The target is a bacterial 8-oxo-dGTP diphosphatase, an enzyme that breaks down an oxidised nucleotide before it can enter DNA. The site lies near its C-terminus, on a largely helical surface that mixes hydrophobic and charged side chains.

Target sequence: MIHVSAAIIKKETGEILICQRGAGGVCEYLWEFPGGKLEPGETSEECLLRECREELGIEIMVQELFAQTTYAYPEITIAFSFFRAKLIQGEPKAEVHESIKWVLPVELKFYEFCPADVAVVERLLVNQ

Starting nanobody (VHH): EVQLVESGGGLVQAGGSLRLSCVASGIVSKLKWAAWYRQPPGNERDWVATIFGSYLFYADSVKGRFTVSRDNAKNTLYLQMNSLEPEDTATYYCWDVAGGIWGQGTLVTVSS

The predicted pose of the binder on its target:
Amino acid sequence: MIHVSAAIIKKETGEILICQRGAGGVCEYLWEFPGGKLEPGETSEECLLRECREELGIEIMVQELFAQTTYAYPEITIAFSFFRAKLIQGEPKAEVHESIKWVLPVELKFYEFCPADVAVVERLLVNQ
Amino acid sequence: EVQLVESGGGLVQAGGSLRLSCVASGIVSKLKWAAWYRQPPGNERDWVATIFGSYLFYADSVKGRFTVSRDNAKNTLYLQMNSLEPEDTATYYCWDVAGGIWGQGTLVTVSS
Repeated sequence: MIHVSAAIIKKETGEILICQRGAGGVCEYLWEFPGGKLEPGETSEECLLRECREELGIEIMVQELFAQTTYAYPEITIAFSFFRAKLIQGEPKAEVHESIKWVLPVELKFYEFCPADVAVVERLLVNQ
Repeated sequence: EVQLVESGGGLVQAGGSLRLSCVASGIVSKLKWAAWYRQPPGNERDWVATIFGSYLFYADSVKGRFTVSRDNAKNTLYLQMNSLEPEDTATYYCWDVAGGIWGQGTLVTVSS
């Protein structure tokens, strides 16, 4: 089983960071919350700090676990953990993503998300 | 005018079945991203099932018993509920997620 951590990063305006996947591969051009696969020996927090620095050039403060989902593919199951987080420093850059956006939670409904993120988005929307 | 109207609720014995409908009227989304939620008496609203394009998602408590589907020609979302249990008693709500619109709900009561 592969473990993936993702961050629901909020800045002071209340906007949440979403990222668009690029060409080629699973969920081509669909939107997701930033994160990645845990490396051996890594905690979810360490993973998110590393991924946010490498992919976005930002520093975040990881907060509480918001949701967990499991997505079963034919040969592998992926366990996703979604954490709330705050932007601490930096401006995110689309170094590896097709696009990135800061959006208000109510605006999330206008974007096409990867299936694994859909339940998380719905949960964020239902509380608006 | 845009609205969602749920129907099909009622009283049913444990082990029974019901089919809920959610009809969207007016100029609304095609229910491509839509969901069923339920609110048990005295409790918060719980997620039941979601249709997102061709993907179907279910809460663990209803997997294998409930099926969500959509009829595009009728602009209608369905929830087929089989093997009903008293714990399924709740008001069931349809949510057009992309449209940001909730229905008013339909009550399902499952007696033992």

Numbering runs sequentially along each chain and follows no antibody scheme. At the start, binder W33 lies against target K109, V118, V121 and E122, and both W33 and binder T50 hydrogen-bond to E122. Binder F52, Y55 and F57 cover target P115 and V118, while binder Y37, W95, V97 and W102 meet the helical face carrying E122, L125 and V126.

Each step edits the current lead, the best design so far. All structures, and all verdicts on whether binding rises, falls or holds, are computed rather than measured.

## Step 1: Y55D

Problem: What happens when Y55D puts an aspartate in CDR2?

Solution: Predicted binding is far weaker, and the starting design remains the lead. The tyrosine rests on target P115, whereas the variant cannot be placed reliably. A short, charged side chain is probably a poor partner for the nonpolar proline ring.

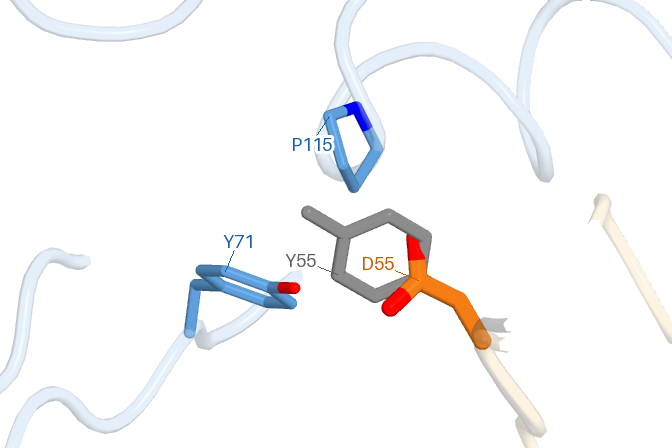
Y55D laid onto the earlier pose near target Y71 and P115, with the old side chain gray, the new one orange and target residues blue. Only one of the repeated predictions is pictured each time, with dashes for its possible hydrogen bonds; a bond that most other predictions lack is treated as absent in the text.

## Step 2: G100R

Problem: How does the design respond to G100R in CDR3?

Solution: The edit is predicted to be highly damaging and is dropped. The glycine only grazes target K109, and with arginine no dependable binding arrangement emerges. Bringing a positive charge close to that lysine may be the cause.

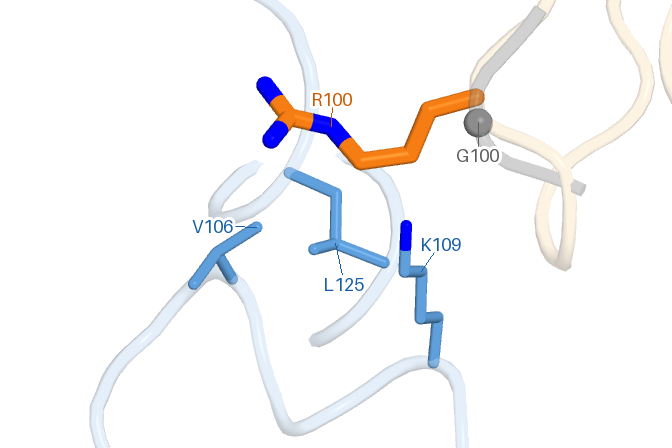
G100R with target V106, K109 and L125.

## Step 3: T50V/Y55E

Problem: What follows from the paired CDR2 edits T50V/Y55E?

Solution: This is a much poorer predicted binder, so the lead stays. Binder T50 originally hydrogen-bonds to target E122 and Y55 covers target P115, but the variant's position is uncertain. Valine lacks the bonding hydroxyl and glutamate replaces a ring with a charge, so either could be responsible.

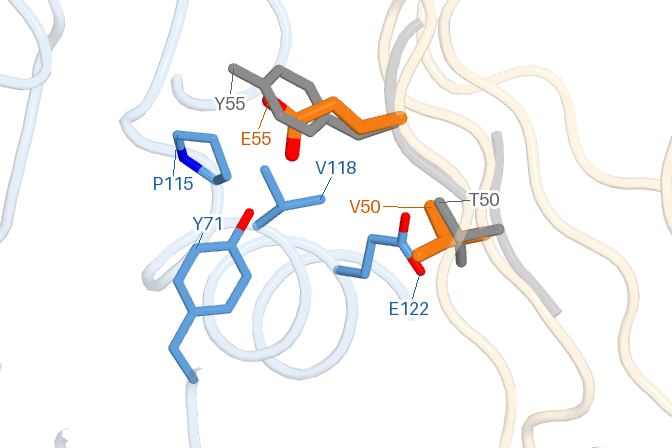
T50V/Y55E laid onto the earlier pose, with target Y71, P115, V118 and E122.

## Step 4: F52Y

Problem: F52Y adds a hydroxyl to a CDR2 ring. What is its effect?

Solution: The modelled interface improves, and F52Y is carried forward. Tyrosine keeps the phenylalanine's contact with target V118 and adds a hydrogen bond to the backbone of target F113. The gain plausibly comes from securing a polar partner without giving up hydrophobic packing.

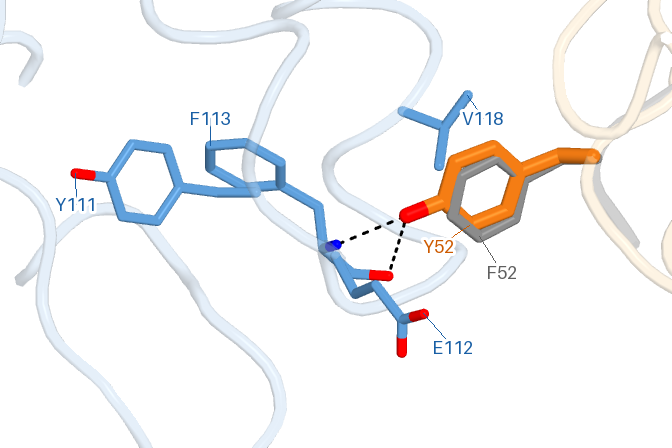
F52Y with target Y111, E112, F113 and V118.

## Step 5: V97I

Problem: How does V97I, a slight enlargement in CDR3, compare with the current lead?

Solution: It is predicted to be tolerated, with no clear gain, and is not kept. Valine skims target K109, E122 and L125, while isoleucine sits more firmly against E122. Extra hydrocarbon beside this charged residue apparently offers little.

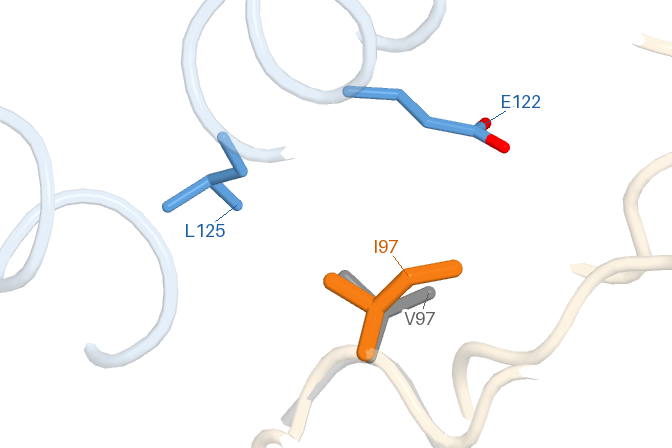
V97I beside target E122 and L125.

## Step 6: Y52V

Problem: What does Y52V, an aromatic-to-aliphatic swap in CDR2, do?

Solution: It is expected to reduce affinity sharply, so Y52 stays. Valine still touches target V118 but cannot bond to the F113 backbone. A new hydrogen bond from binder Y37 to target E122 does not compensate, suggesting that the ring's size and polar tip both matter.

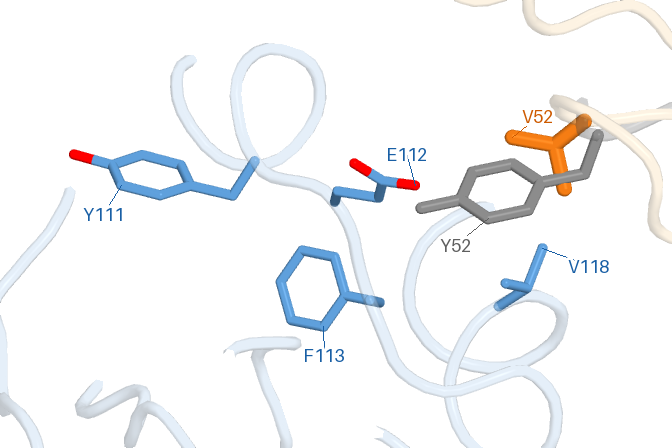
Y52V with target Y111, E112, F113 and V118.

## Step 7: K32L

Problem: K32L removes a positive charge from CDR1. What is the result?

Solution: Predicted binding is essentially unchanged, and the current lead keeps K32. Neither lysine nor leucine makes a lasting contact with the target, which probably explains the indifference.

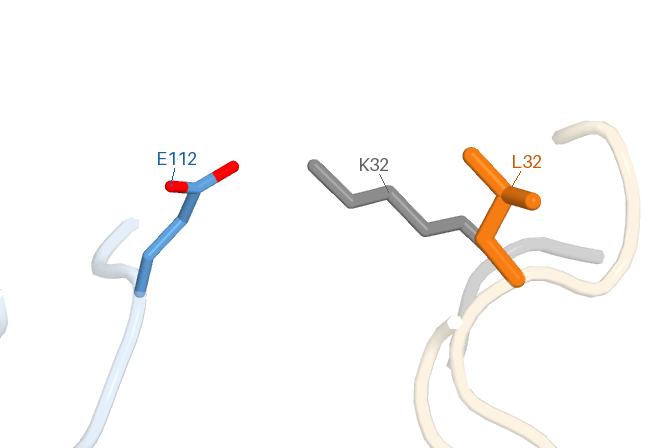
K32L with target E112.

## Step 8: F57L/V97Y

Problem: How does F57L/V97Y fare, removing a ring from CDR2 and adding one to CDR3?

Solution: The pair is predicted to be severely damaging and is discarded. In the current lead, F57 covers target P115 and V118, and V97 lies close to target K109, E122 and L125. The variant has no trustworthy pose. Leucine may cover too little or tyrosine may crowd the interface, but the effects cannot be separated.

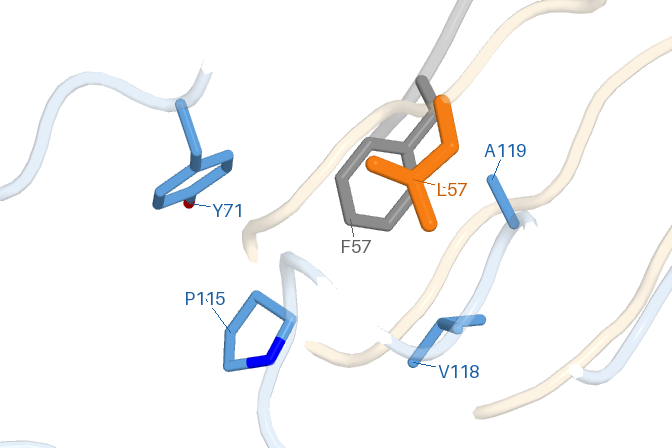
F57L with target Y71, P115, V118 and A119.

## Step 9: G100M

Problem: What happens when G100M places methionine in CDR3?

Solution: The variant is a better predicted binder and becomes the current lead. Where glycine hardly reaches target K109, methionine lies against both K109 and L125. Binder W47 also gains a hydrogen bond to target E122, and binder W95 gains contact with it. Unlike arginine, an uncharged chain can presumably join the leucine and the lysine's hydrocarbon stem without repulsion.

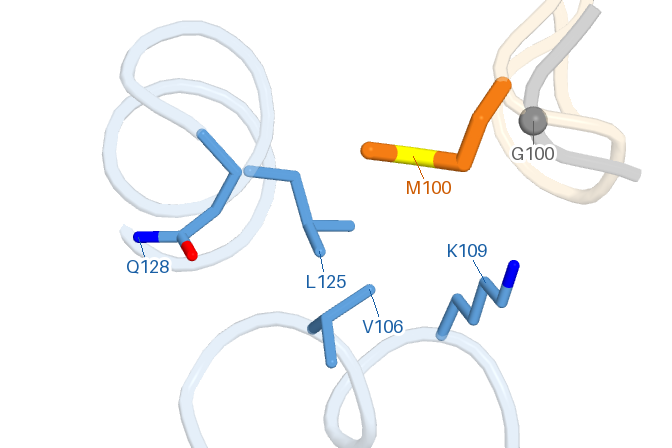
G100M with target V106, K109, L125 and Q128.

## Step 10: G99S/M100L

Problem: What comes of editing two CDR3 neighbours with G99S/M100L?

Solution: Expected affinity holds about level, and neither edit is adopted. Leucine keeps methionine's contacts with target K109 and L125, while serine brushes K109 where glycine had no stable partner. The links from binder W47 and W95 to target E122 disappear, hinting that hydrophobic contact at position 100 matters more than they do.

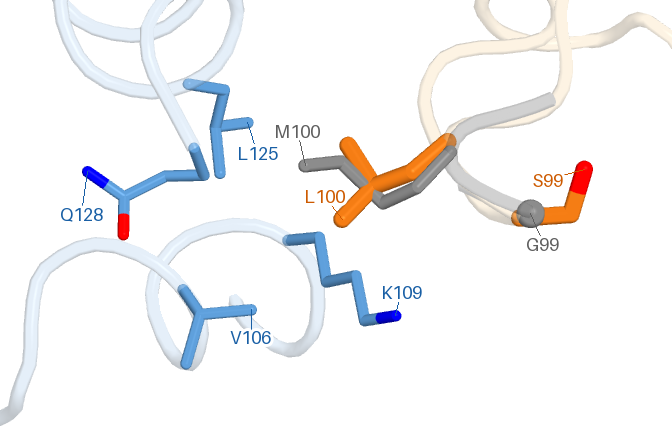
G99S/M100L with target V106, K109, L125 and Q128.

## Step 11: Y55E/F57T

Problem: Y55E/F57T makes CDR2 more polar. How does the interface respond?

Solution: The modelled interface deteriorates greatly, and both rings are retained. Glutamate scarcely reaches target P115, the tyrosine's partner, and threonine loses the phenylalanine's contacts with target Y71, P115 and V118. The binder shifts, losing its hydrogen bonds from W47 to target E122 and from Y52 to target F113. Together, the two rings seem to help hold it in position.

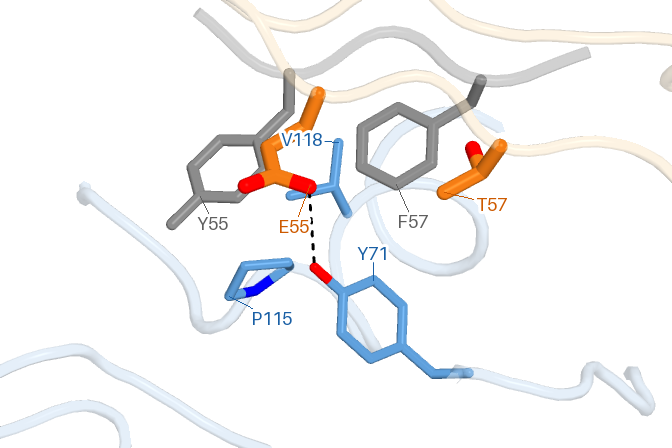
Y55E/F57T with target Y71, P115 and V118.

## Step 12: F57W/V97R

Problem: What is the effect of F57W/V97R, with a larger CDR2 ring and a new CDR3 charge?

Solution: Predicted binding is much weaker, so the current lead stands. Tryptophan keeps target P115 and V118 but loses Y71. Arginine trades valine's contact with target E122 for contact with K109, hydrogen bonds to the K109 and Y111 backbones, and a salt bridge to E112. Binder Y52 also bonds to E112.

Meanwhile, binder W33 loses target K109 and binder W47 loses its bond to E122. These contacts do not readily explain so large a decline, and they show that added polar bonds are no guarantee of a gain.

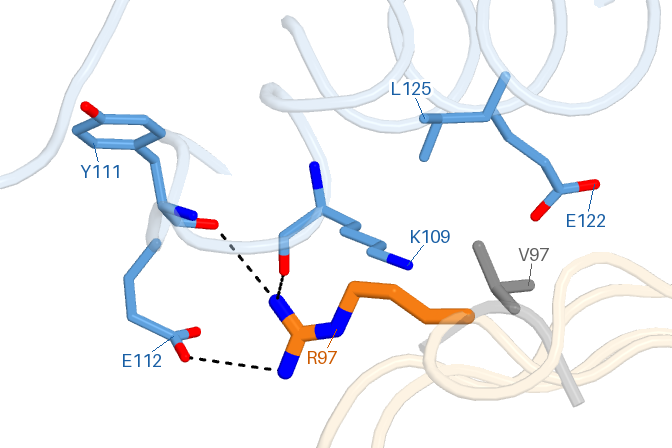
V97R with target K109, Y111, E112, E122 and L125.

## Step 13: G53N/A98M

Problem: G53N/A98M enlarges one residue each in CDR2 and CDR3. What follows?

Solution: The pair is expected to enhance affinity, and both edits join the current lead. Alanine makes only glancing contact with target K109, whereas methionine settles against K109 and F110 and bonds to K109 through its own backbone. Position 53 has no steady partner before or after, and binder W47 loses its bond to target E122. The contacts point toward M98, but neither edit is tested alone.

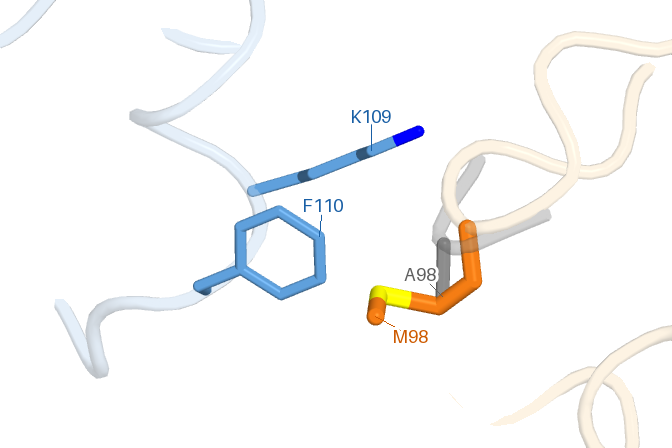
A98M with target K109 and F110.

## Step 14: Y55L

Problem: How does leucine serve in CDR2 when Y55L is applied?

Solution: Modelled binding stays about the same, and Y55 remains. Leucine rests on target P115 as tyrosine does, suggesting that this position needs suitable nonpolar surface more than aromaticity.

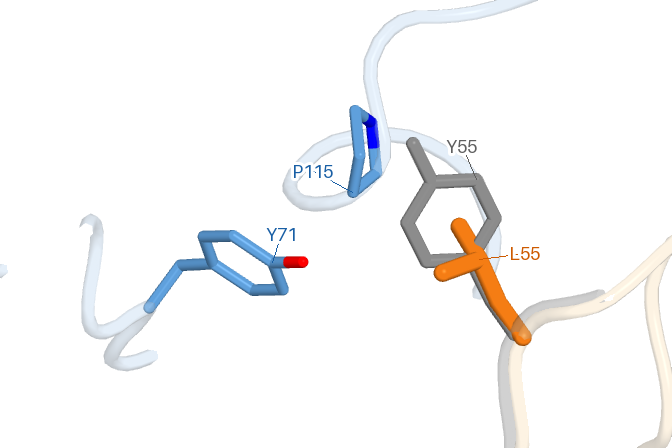
Y55L beside target Y71 and P115.

## Step 15: Y55I/V97Q

Problem: What does Y55I/V97Q do, with a branched chain in CDR2 and an amide in CDR3?

Solution: It gives a poorer predicted binder and is set aside. Isoleucine preserves the contact with target P115. Glutamine presses against target E122 and L125, where valine only skims K109 and L125. Binder Y37 gains contact with E122, but binder W33 loses L125. Glutamine may disturb W33, though isoleucine's shape could also contribute.

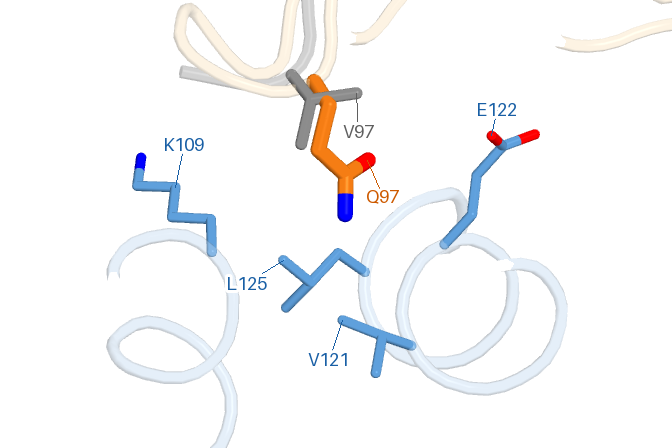
V97Q with target K109, V121, E122 and L125.

## Step 16: Y55P

Problem: What happens when Y55P introduces proline into CDR2?

Solution: The modelled interface deteriorates badly, and the edit is rejected. Tyrosine's contact with target P115 vanishes, along with the hydrogen bond from binder W33 to target E122. Although nonpolar, proline is short and constrains the backbone, so it may distort the loop.

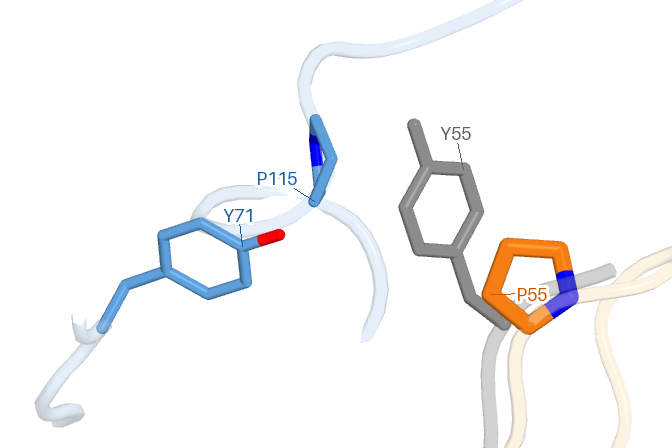
Y55P beside target Y71 and P115.

## Step 17: Y52S

Problem: Y52S puts a hydroxyl on a smaller CDR2 side chain. How does it fare?

Solution: A large loss of affinity is expected, leaving the current lead in place. Tyrosine touches target V118 and bonds to the F113 backbone, while the serine variant finds no convincing placement. Serine is probably too short for either role.

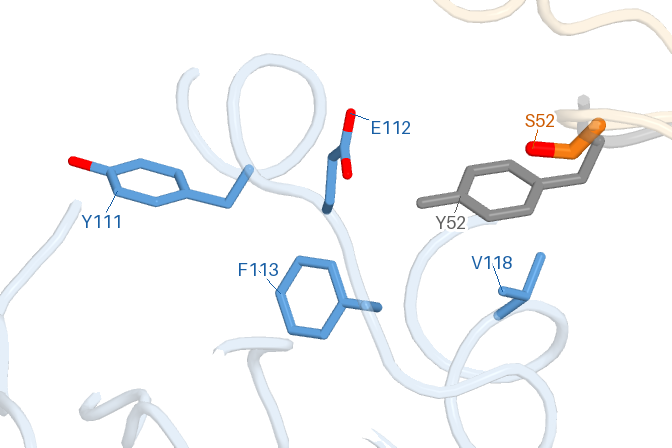
Y52S laid onto the earlier pose, with target Y111, E112, F113 and V118.

## Step 18: A35H

Problem: What results from A35H in CDR1?

Solution: Histidine is predicted to be very damaging, so alanine stays. A35 lies just within reach of target E122, and the variant cannot be positioned with confidence. The ring may be too bulky for the space where binder W33 and T50 meet that glutamate.

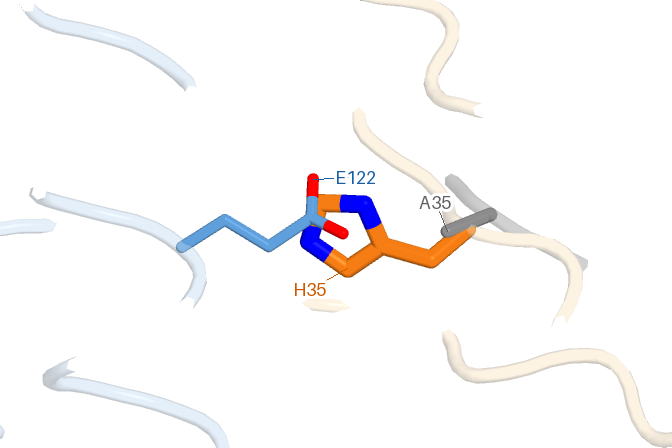
A35H laid onto the earlier pose, with target E122.

## Step 19: Y52H

Problem: How does Y52H, exchanging one polar CDR2 ring for another, affect the design?

Solution: Predicted binding is weaker, and tyrosine is kept. Histidine maintains contact with target V118 but loses the F113 backbone bond, and a new bond from binder N53 to target E112 does not make up the difference. The decline is milder than with valine or serine, perhaps because a ring remains.

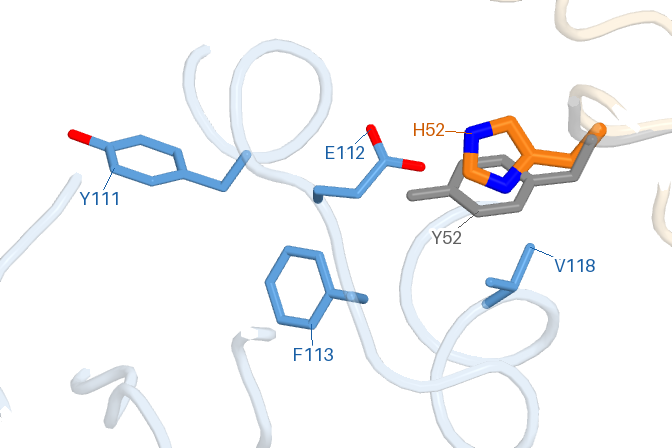
Y52H with target Y111, E112, F113 and V118.

## The final design

The overall best design carries F52Y/G53N/A98M/G100M. It is a far better predicted binder than the start, and its interface is modelled with confidence.

Final sequence: EVQLVESGGGLVQAGGSLRLSCVASGIVSKLKWAAWYRQPPGNERDWVATIYNSYLFYADSVKGRFTVSRDNAKNTLYLQMNSLEPEDTATYYCWDVMGMIWGQGTLVTVSS

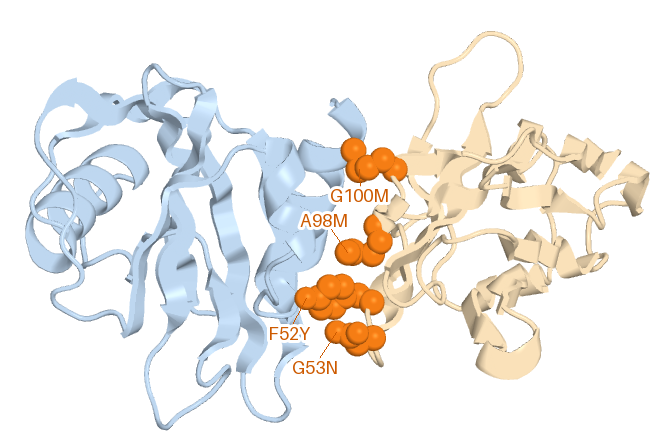
The final complex, with the target pale blue, the binder pale orange and side chains that differ from the start as orange spheres.

## What this target wants

The predictions favor hydrophobic coverage around a few well-placed hydrogen bonds. Binder W33, Y37 and T50 bond to target E122, while binder W33, Y37, W95 and W102 cover the helical face from V118 to V126. These roles rest on modelled contacts, since none of those residues is edited alone.

In CDR2, the preferred residue at position 52 is tyrosine, which reaches both target V118 and the F113 backbone. Position 55 accepts tyrosine or leucine against target P115. Phenylalanine is the best-supported choice at 57, although its replacements all come paired with other edits.

In CDR3, the predictions favor methionine or leucine at 100, against target K109 and L125. They also favor methionine at 98, against K109 and F110, tested only alongside N53. Valine or isoleucine suits position 97.

They argue against acidic residues or proline at binder position 55, smaller side chains at 52, histidine at 35 and arginine at 100. Tyrosine, arginine and glutamine at 97 also deserve caution, as each appears in a pair with weaker predicted binding.